Editing a helical minibinder against a fungal CENP-V/GFA domain protein

The target, a CENP-V/GFA domain-containing protein from Agaricineae: MSSSSSSSSPKVRKGSCLCQAIKYEVTGEPITFRICHCGNCKKASGSSFMSNLFFTGKQIRILTGEDKMKFYPDRNTSSGHALNRHFCTECGSNVFLTPTSPQAIAKDVKIVTTGTLDDPFSTPVKAELFPEQKADWVVGIHVQPSKPKL

The starting design, a 74-residue minibinder: NIVDEMVRITLRMISTVNMMILDAEYLKVKLGNDPENKGAIEALDEMIKELDKILAELYKLEKKLRKLQRAQHQ

A model of the two together, with the target as the first chain:
Amino acid sequence: MSSSSSSSSPKVRKGSCLCQAIKYEVTGEPITFRICHCGNCKKASGSSFMSNLFFTGKQIRILTGEDKMKFYPDRNTSSGHALNRHFCTECGSNVFLTPTSPQAIAKDVKIVTTGTLDDPFSTPVKAELFPEQKADWVVGIHVQPSKPKL
Amino acid sequence: NIVDEMVRITLRMISTVNMMILDAEYLKVKLGNDPENKGAIEALDEMIKELDKILAELYKLEKKLRKLQRAQHQ
């Protein structure tokens, strides 16, 4: 059997909402991984922080359930631009975030919540945002700032 | 009140600096691993390092202002 495997393919990881109505894939590695301790992220996740993997929109493909997804335009931001928080209308899972500043739109920023990513990833946490709002009992987040690799 | 507004201004500064750091991270990825971009990648890393220093000072300021805010509500 002749196998032509001269090209490497980027890794594909699968994700889904709680009820499985929304299924998606991410291709390749995230640009960065951030933990956010701000109050809005706590309320959106129902947790003491939100765990966010940053991609470009071209890395994300919604396989099923796009018609079951809506977003909340979170305008309570210091930037004056809404952060769109995408969720499943059937189960409430927060799946994606999309910032709406002109620069974020131009860079096609798309954020995946790690809790909805089903496949494992090894990207280290690069930053904690709003650490002064971090709950005192949250310990053991290991931040490894990225080092450029050329 | 005044202290509340000072906190809001500080949070706006924090948000802006965090967005600048994110923009730099995306630019680094866009430039990729091309050796011709080594100097630009190094400059972006220096920019992120300086922005991180500013961010650390803004978090210290937020902490100070929130203590003042709590003292006014006692």

The binder meets the site with two helices. From helix 1, L22 rests against target R34 and F54, D23 against K107, and Y26 among I31, F55, T56, K107 and V109, while I14 and S15 reach target F130 and S78. From helix 2, Y59, E62 and K63 meet the target stretch from F130 to E132. Every structure and binding outcome here is computed, and none is measured. Each variant is made from the baseline, the best design so far, and edit positions always refer to the binder.

1. The variant with D to E at position 45, set against the baseline, is predicted to be a roughly equivalent binder. D45, on helix 2, has no consistent contact with the target, so a longer side chain of the same charge plausibly changes little. The variant cannot be placed on the target with confidence, which leaves the contacts of E45 unknown. The baseline keeps D45.

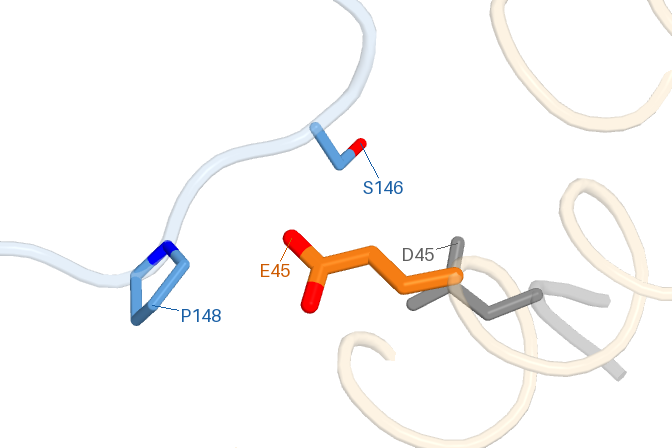
D to E at position 45 near target S146 and P148, with the old side chain in gray, the new one in orange and target residues in blue. Throughout, dashed lines are the polar contacts of just the one model drawn; the text counts only contacts that most of the models share.

2. Per the model, D to T at position 23 probably boosts affinity. D23, on helix 1, lies against target K107; T23 keeps that contact and adds a hydrogen bond to the lysine. Elsewhere, binder M19 gains contact with target Q103, L22 with V109 and Y59 with L129. Giving up an acid beside a lysine may seem costly, but the aspartate shows no salt bridge, and threonine appears to seat the helix better. T23 joins the baseline.

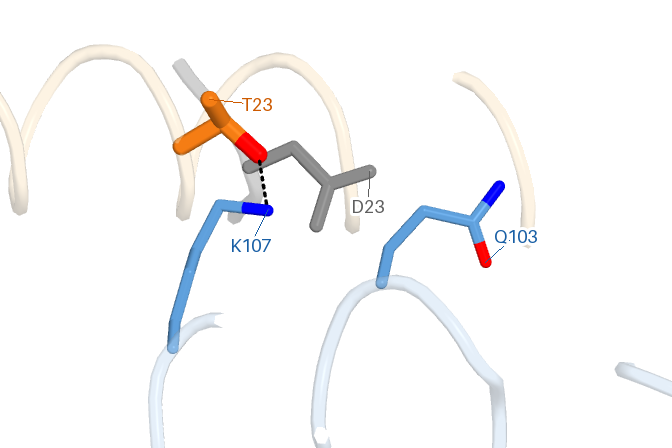
D to T at position 23, with target Q103 and K107.

3. With Y to M at position 59 in place, predicted binding is far weaker than for the baseline. Y59, on helix 2, lies against target L129, F130 and P131 and hydrogen-bonds to the F130 backbone. Methionine is hydrophobic but has neither a flat ring nor a hydroxyl, and the model finds no reliable placement for the variant. This suggests that the pocket needs more than a nonpolar chain. Y59 stays.

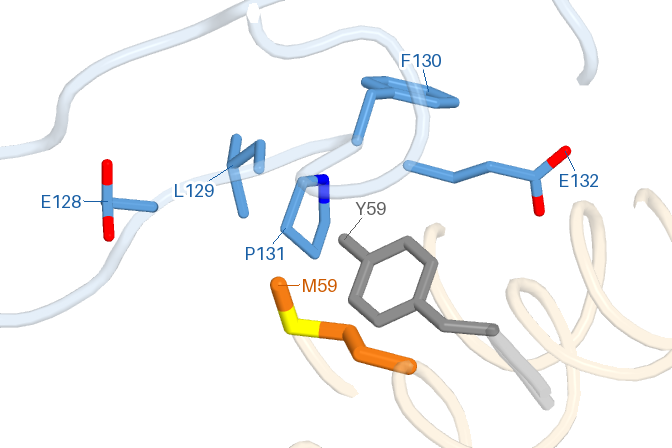
Y to M at position 59, with target E128 through E132.

4. The variant with N to W at position 18 and L to Q at position 22 is predicted to be a much weaker binder than the baseline. On helix 1, N18 has a hydrogen bond with target R34 involving backbone, and L22 sits on the nonpolar strand residues F54 and V109. The variant has no dependable docked structure. Tryptophan could crowd the interface, and glutamine could leave a polar amide on a hydrophobic patch, but their effects cannot be separated. Neither edit is kept.

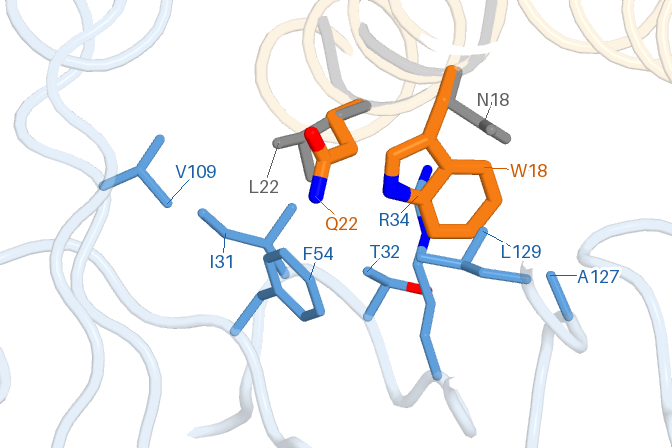
N to W at position 18 and L to Q at position 22, laid onto the earlier design's pose, with target residues including R34, F54 and V109.

5. According to the model, L to I at position 22 probably leaves affinity about unchanged. Isoleucine holds on to target F54 and trades V109 for R34. Binder L11 gains contact with target F130, E25 with I31, and N18 a hydrogen bond to R34, while the T23 hydrogen bond to K107 and the D45 contact with K147 disappear. The patch seems to tolerate another branched hydrophobic residue, with gains and losses roughly balancing. The baseline retains L22.

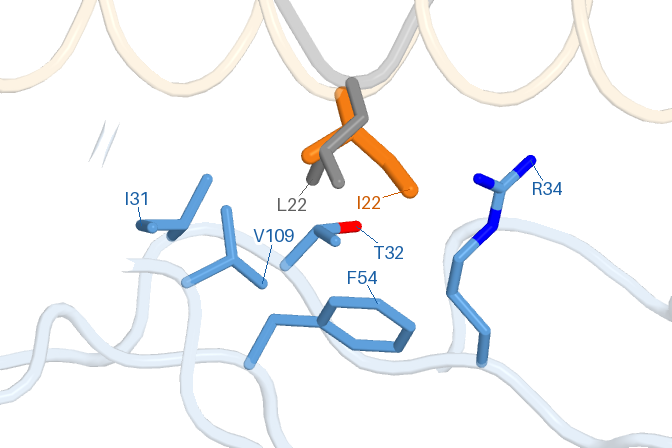
L to I at position 22, with target I31, T32, R34, F54 and V109.

6. With M to L at position 19 and L to K at position 22, computed binding is far weaker than for the baseline. M19 lies against the target helix at Q103 and A104, and L22 covers F54 and V109; for the variant, no trustworthy arrangement emerges. A charge on that nonpolar patch is a plausible cause, consistent with variants 4 and 5, although the edit at position 19 may contribute. Both are dropped.

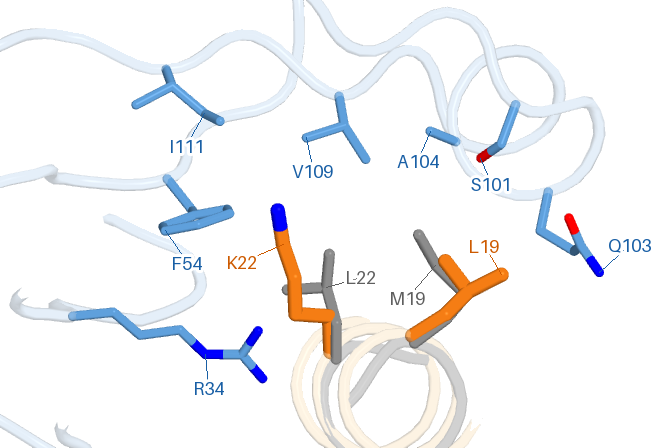
M to L at position 19 and L to K at position 22, laid onto the earlier design's pose, with target residues including F54, Q103, A104 and V109.

7. The variant with E to L at position 62, set against the baseline, is predicted to be a stronger binder. E62, on helix 2, only grazes target F130 and Q133, whereas L62 settles against F130 and E132. Leucine is a natural partner for a phenylalanine ring, and the edit also removes a negative charge near target E132. These changes apparently outweigh the loss of the binder's I14 contact with F130, D45 contact with K147 and K63 salt bridge with E132. L62 is carried forward.

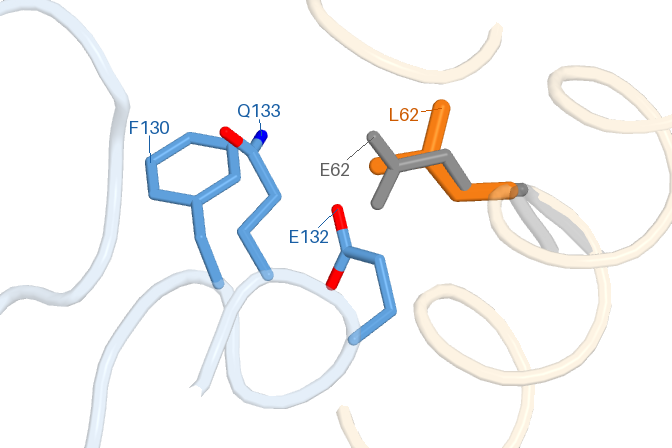
E to L at position 62, with target F130, E132 and Q133.

8. Per the model, K to A at position 49 probably raises affinity. K49, on helix 2, has no lasting target contact, and A49 only brushes target K147, so contacts explain little. The benefit may come from removing a positive charge near that lysine, or from alanine's preference for helices. A49 enters the baseline.

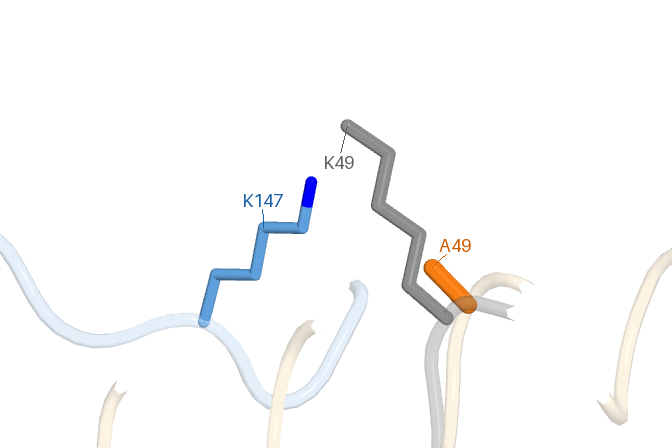
K to A at position 49, with target K147.

9. With E to L at position 25 in place, predicted binding is much weaker than for the baseline. E25, on helix 1, lies against target T32, hydrogen-bonds to it and forms a salt bridge with R34. Leucine keeps the contact with T32 but can make neither polar interaction, which likely explains the drop. The same substitution that helps beside a phenylalanine at position 62 suits these polar partners poorly. E25 stays.

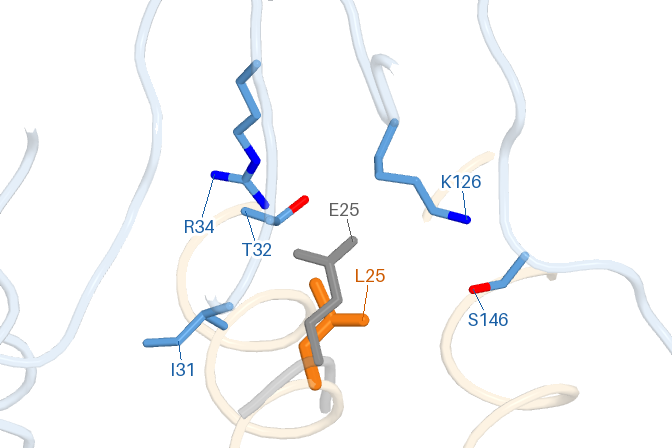
E to L at position 25, with target I31, T32, R34, K126 and S146.

10. The variant with Y to R at position 59 is predicted to be a far weaker binder than the baseline. Arginine still touches target P131 and finds a hydrogen bond to the E128 backbone, but it gives up the tyrosine's contacts with L129 and F130, including the backbone hydrogen bond. Binder L62 also loses F130, and K63 loses E132. The tyrosine thus appears to position this whole part of helix 2, and the baseline keeps it.

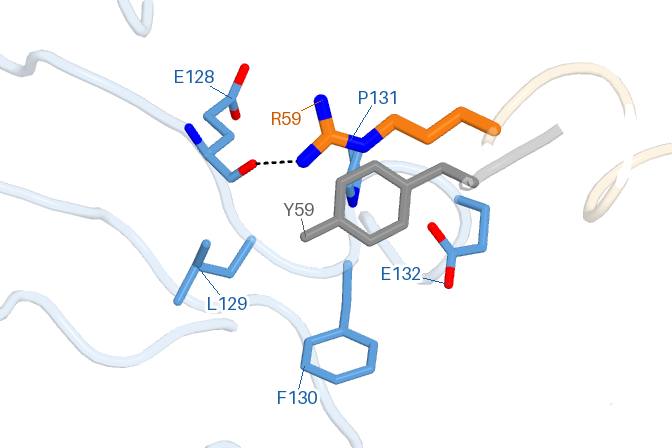
Y to R at position 59, with target E128 through E132.

11. In the model, L to Y at position 11 together with M to A at position 19 probably lowers affinity sharply. Y11 keeps the leucine's contact with target S78, adds F130 and hydrogen-bonds to Q133. A19, however, loses the methionine's hold on Q103 and A104, and on helix 2, L62 and K63 lose F130 and E132. The larger ring may displace L62, or alanine may leave a gap; the pair does not tell us which. New contacts at one position can come at a cost elsewhere. Neither edit is kept.

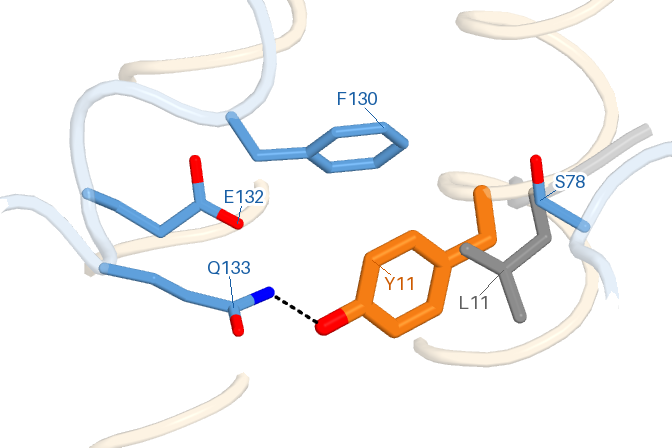
L to Y at position 11, with target S78, F130, E132 and Q133.

12. With I to N at position 48 and Y to V at position 59, computed binding is far weaker than for the baseline. I48, on helix 2, rests against target S146, and Y59 occupies its pocket at L129, F130 and P131. The variant's position on the target is too uncertain to read new contacts. Valine is short and has no side-chain hydrogen bond to offer, so losing tyrosine could suffice, though N48 may add to the effect. The baseline is unchanged.

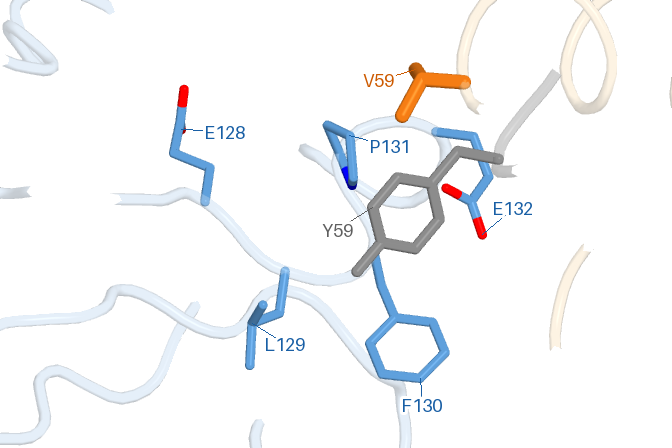
Y to V at position 59, with target E128 through E132.

13. The variant with I to K at position 48, set against the baseline, is predicted to be a weaker binder. Lysine only skims target S146, where isoleucine makes firm contact, and a new hydrogen bond from binder D52 to S146 does not compensate. Looser packing is a likely reason, perhaps along with a positive charge near target K147. I48 stays.

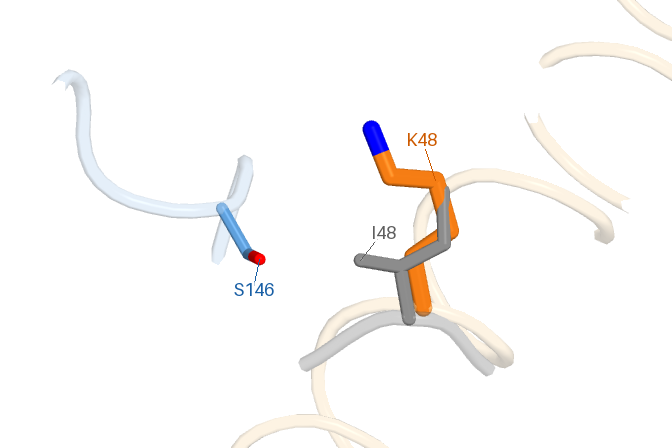
I to K at position 48, with target S146.

14. Per the model, V to L at position 29 combined with Y to E at position 59 probably lowers affinity greatly. Binder V29 just reaches target P30 and I31, while L29 makes fuller contact with target E29 and I31. E59 retains only P131 from the tyrosine's partners; in addition, L62 loses F130 and T23 loses its hydrogen bond to K107. Given variants 3 and 10, the missing tyrosine is the likelier cause, and the value of L29 alone remains unknown. Both edits are discarded.

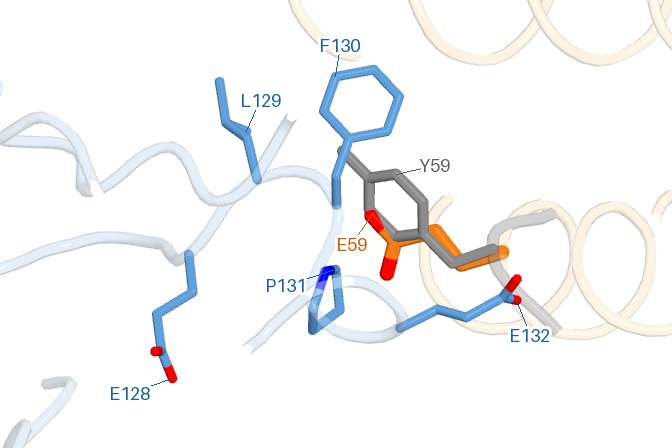
Y to E at position 59, with target E128 through E132.

15. With M to D at position 19 and Y to L at position 26, predicted binding is stronger than for the baseline. D19 keeps target Q103, lets go of A104 and forms a salt bridge with K107. L26 keeps I31 and exchanges T56 for K107. Binder L22 also gains K107 and L11 gains F130, while T23 loses its packing against K107 but still hydrogen-bonds to it. The arrangement seems to suit both parts of the target lysine, with an acid for its charged tip and leucines for its hydrocarbon stem. Neither edit can take sole credit, and both join the baseline.

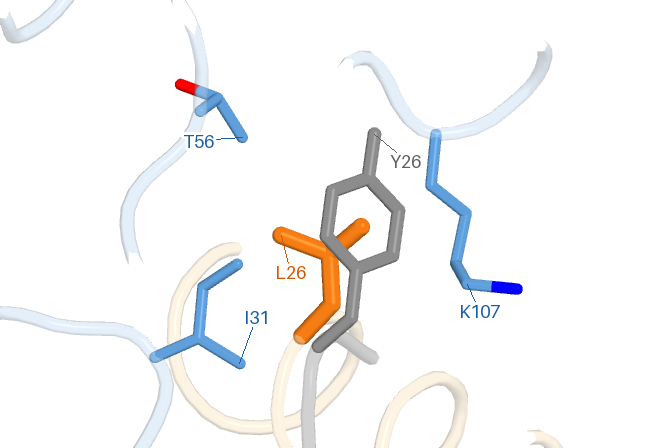
Y to L at position 26, with target I31, T56 and K107.

16. The variant with L to Y at position 26 and K to A at position 63 is predicted to be a weaker binder than the baseline. Y26 touches target I31 and K107 and regains T56, and A63 still contacts E132. Yet binder D19 loses both Q103 and its salt bridge with K107. The bulkier ring may disturb the arrangement around K107, but removing a positive charge beside target E132 could also matter. The baseline keeps L26 and K63.

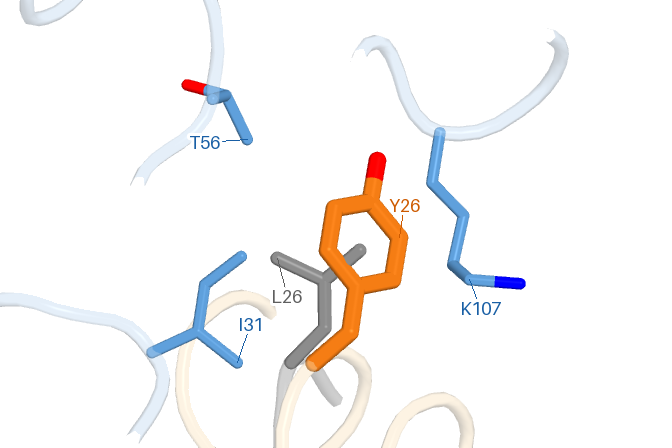
L to Y at position 26, with target I31, T56 and K107.

17. According to the model, K to E at position 53 probably has little effect on affinity. Neither residue at this helix 2 position makes a consistent target contact, which fits tolerance of a charge reversal. Binder R12 loses its hydrogen bond to the target S78 backbone and its contact with S79, at no evident cost. K53 stays.

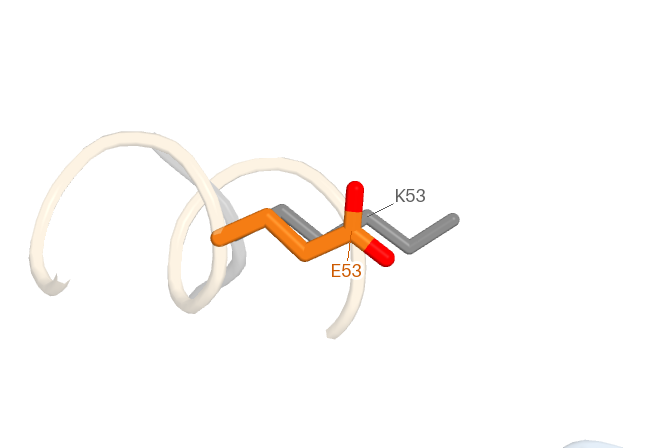
K to E at position 53, with no target residue close enough to be drawn.

The best design overall is variant 15: NIVDEMVRITLRMISTVNDMILTAELLKVKLGNDPENKGAIEALDEMIAELDKILAELYKLLKKLRKLQRAQHQ

It carries D to T at position 23, E to L at position 62, K to A at position 49, M to D at position 19 and Y to L at position 26. It is predicted to bind far better than the starting design, with a confidently modelled interface.

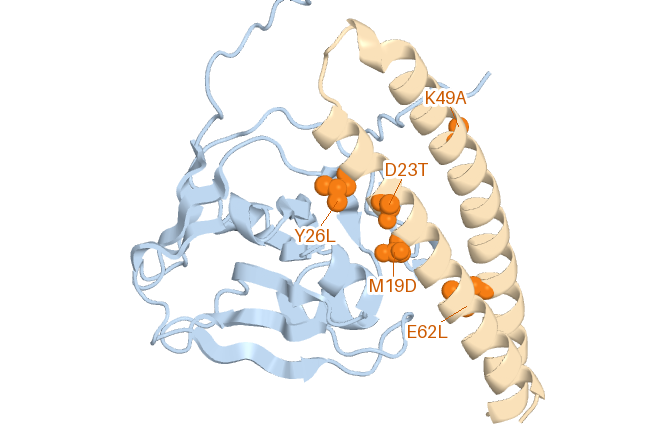
The final complex, with the target in pale blue, the binder in pale orange and side chains that differ from the start as orange spheres.

On helix 2, the predictions favor tyrosine at position 59, lying against target L129, F130 and P131 and hydrogen-bonding to the F130 backbone, with leucine at position 62 also covering F130. Every variant lacking that tyrosine fares far worse. Near target S146 and K147, they favor isoleucine at position 48 and alanine at position 49, with lysine best avoided at both.

On helix 1, they favor a branched hydrophobic residue at position 22 over target F54; polar or charged replacements fare badly, though these appear only alongside other edits. Position 25 does better with glutamate than with leucine, probably because its neighbors are polar: target T32 and R34 earlier, T32 and S146 in the final model. Around target K107, the favored set is a hydrogen-bonding threonine at position 23, together with aspartate at position 19 and leucine at position 26, the last two supported as a pair. Throughout, the predictions favor side chains matched to their immediate partners and disfavor edits that add a local contact while loosening the hold on F130 or K107.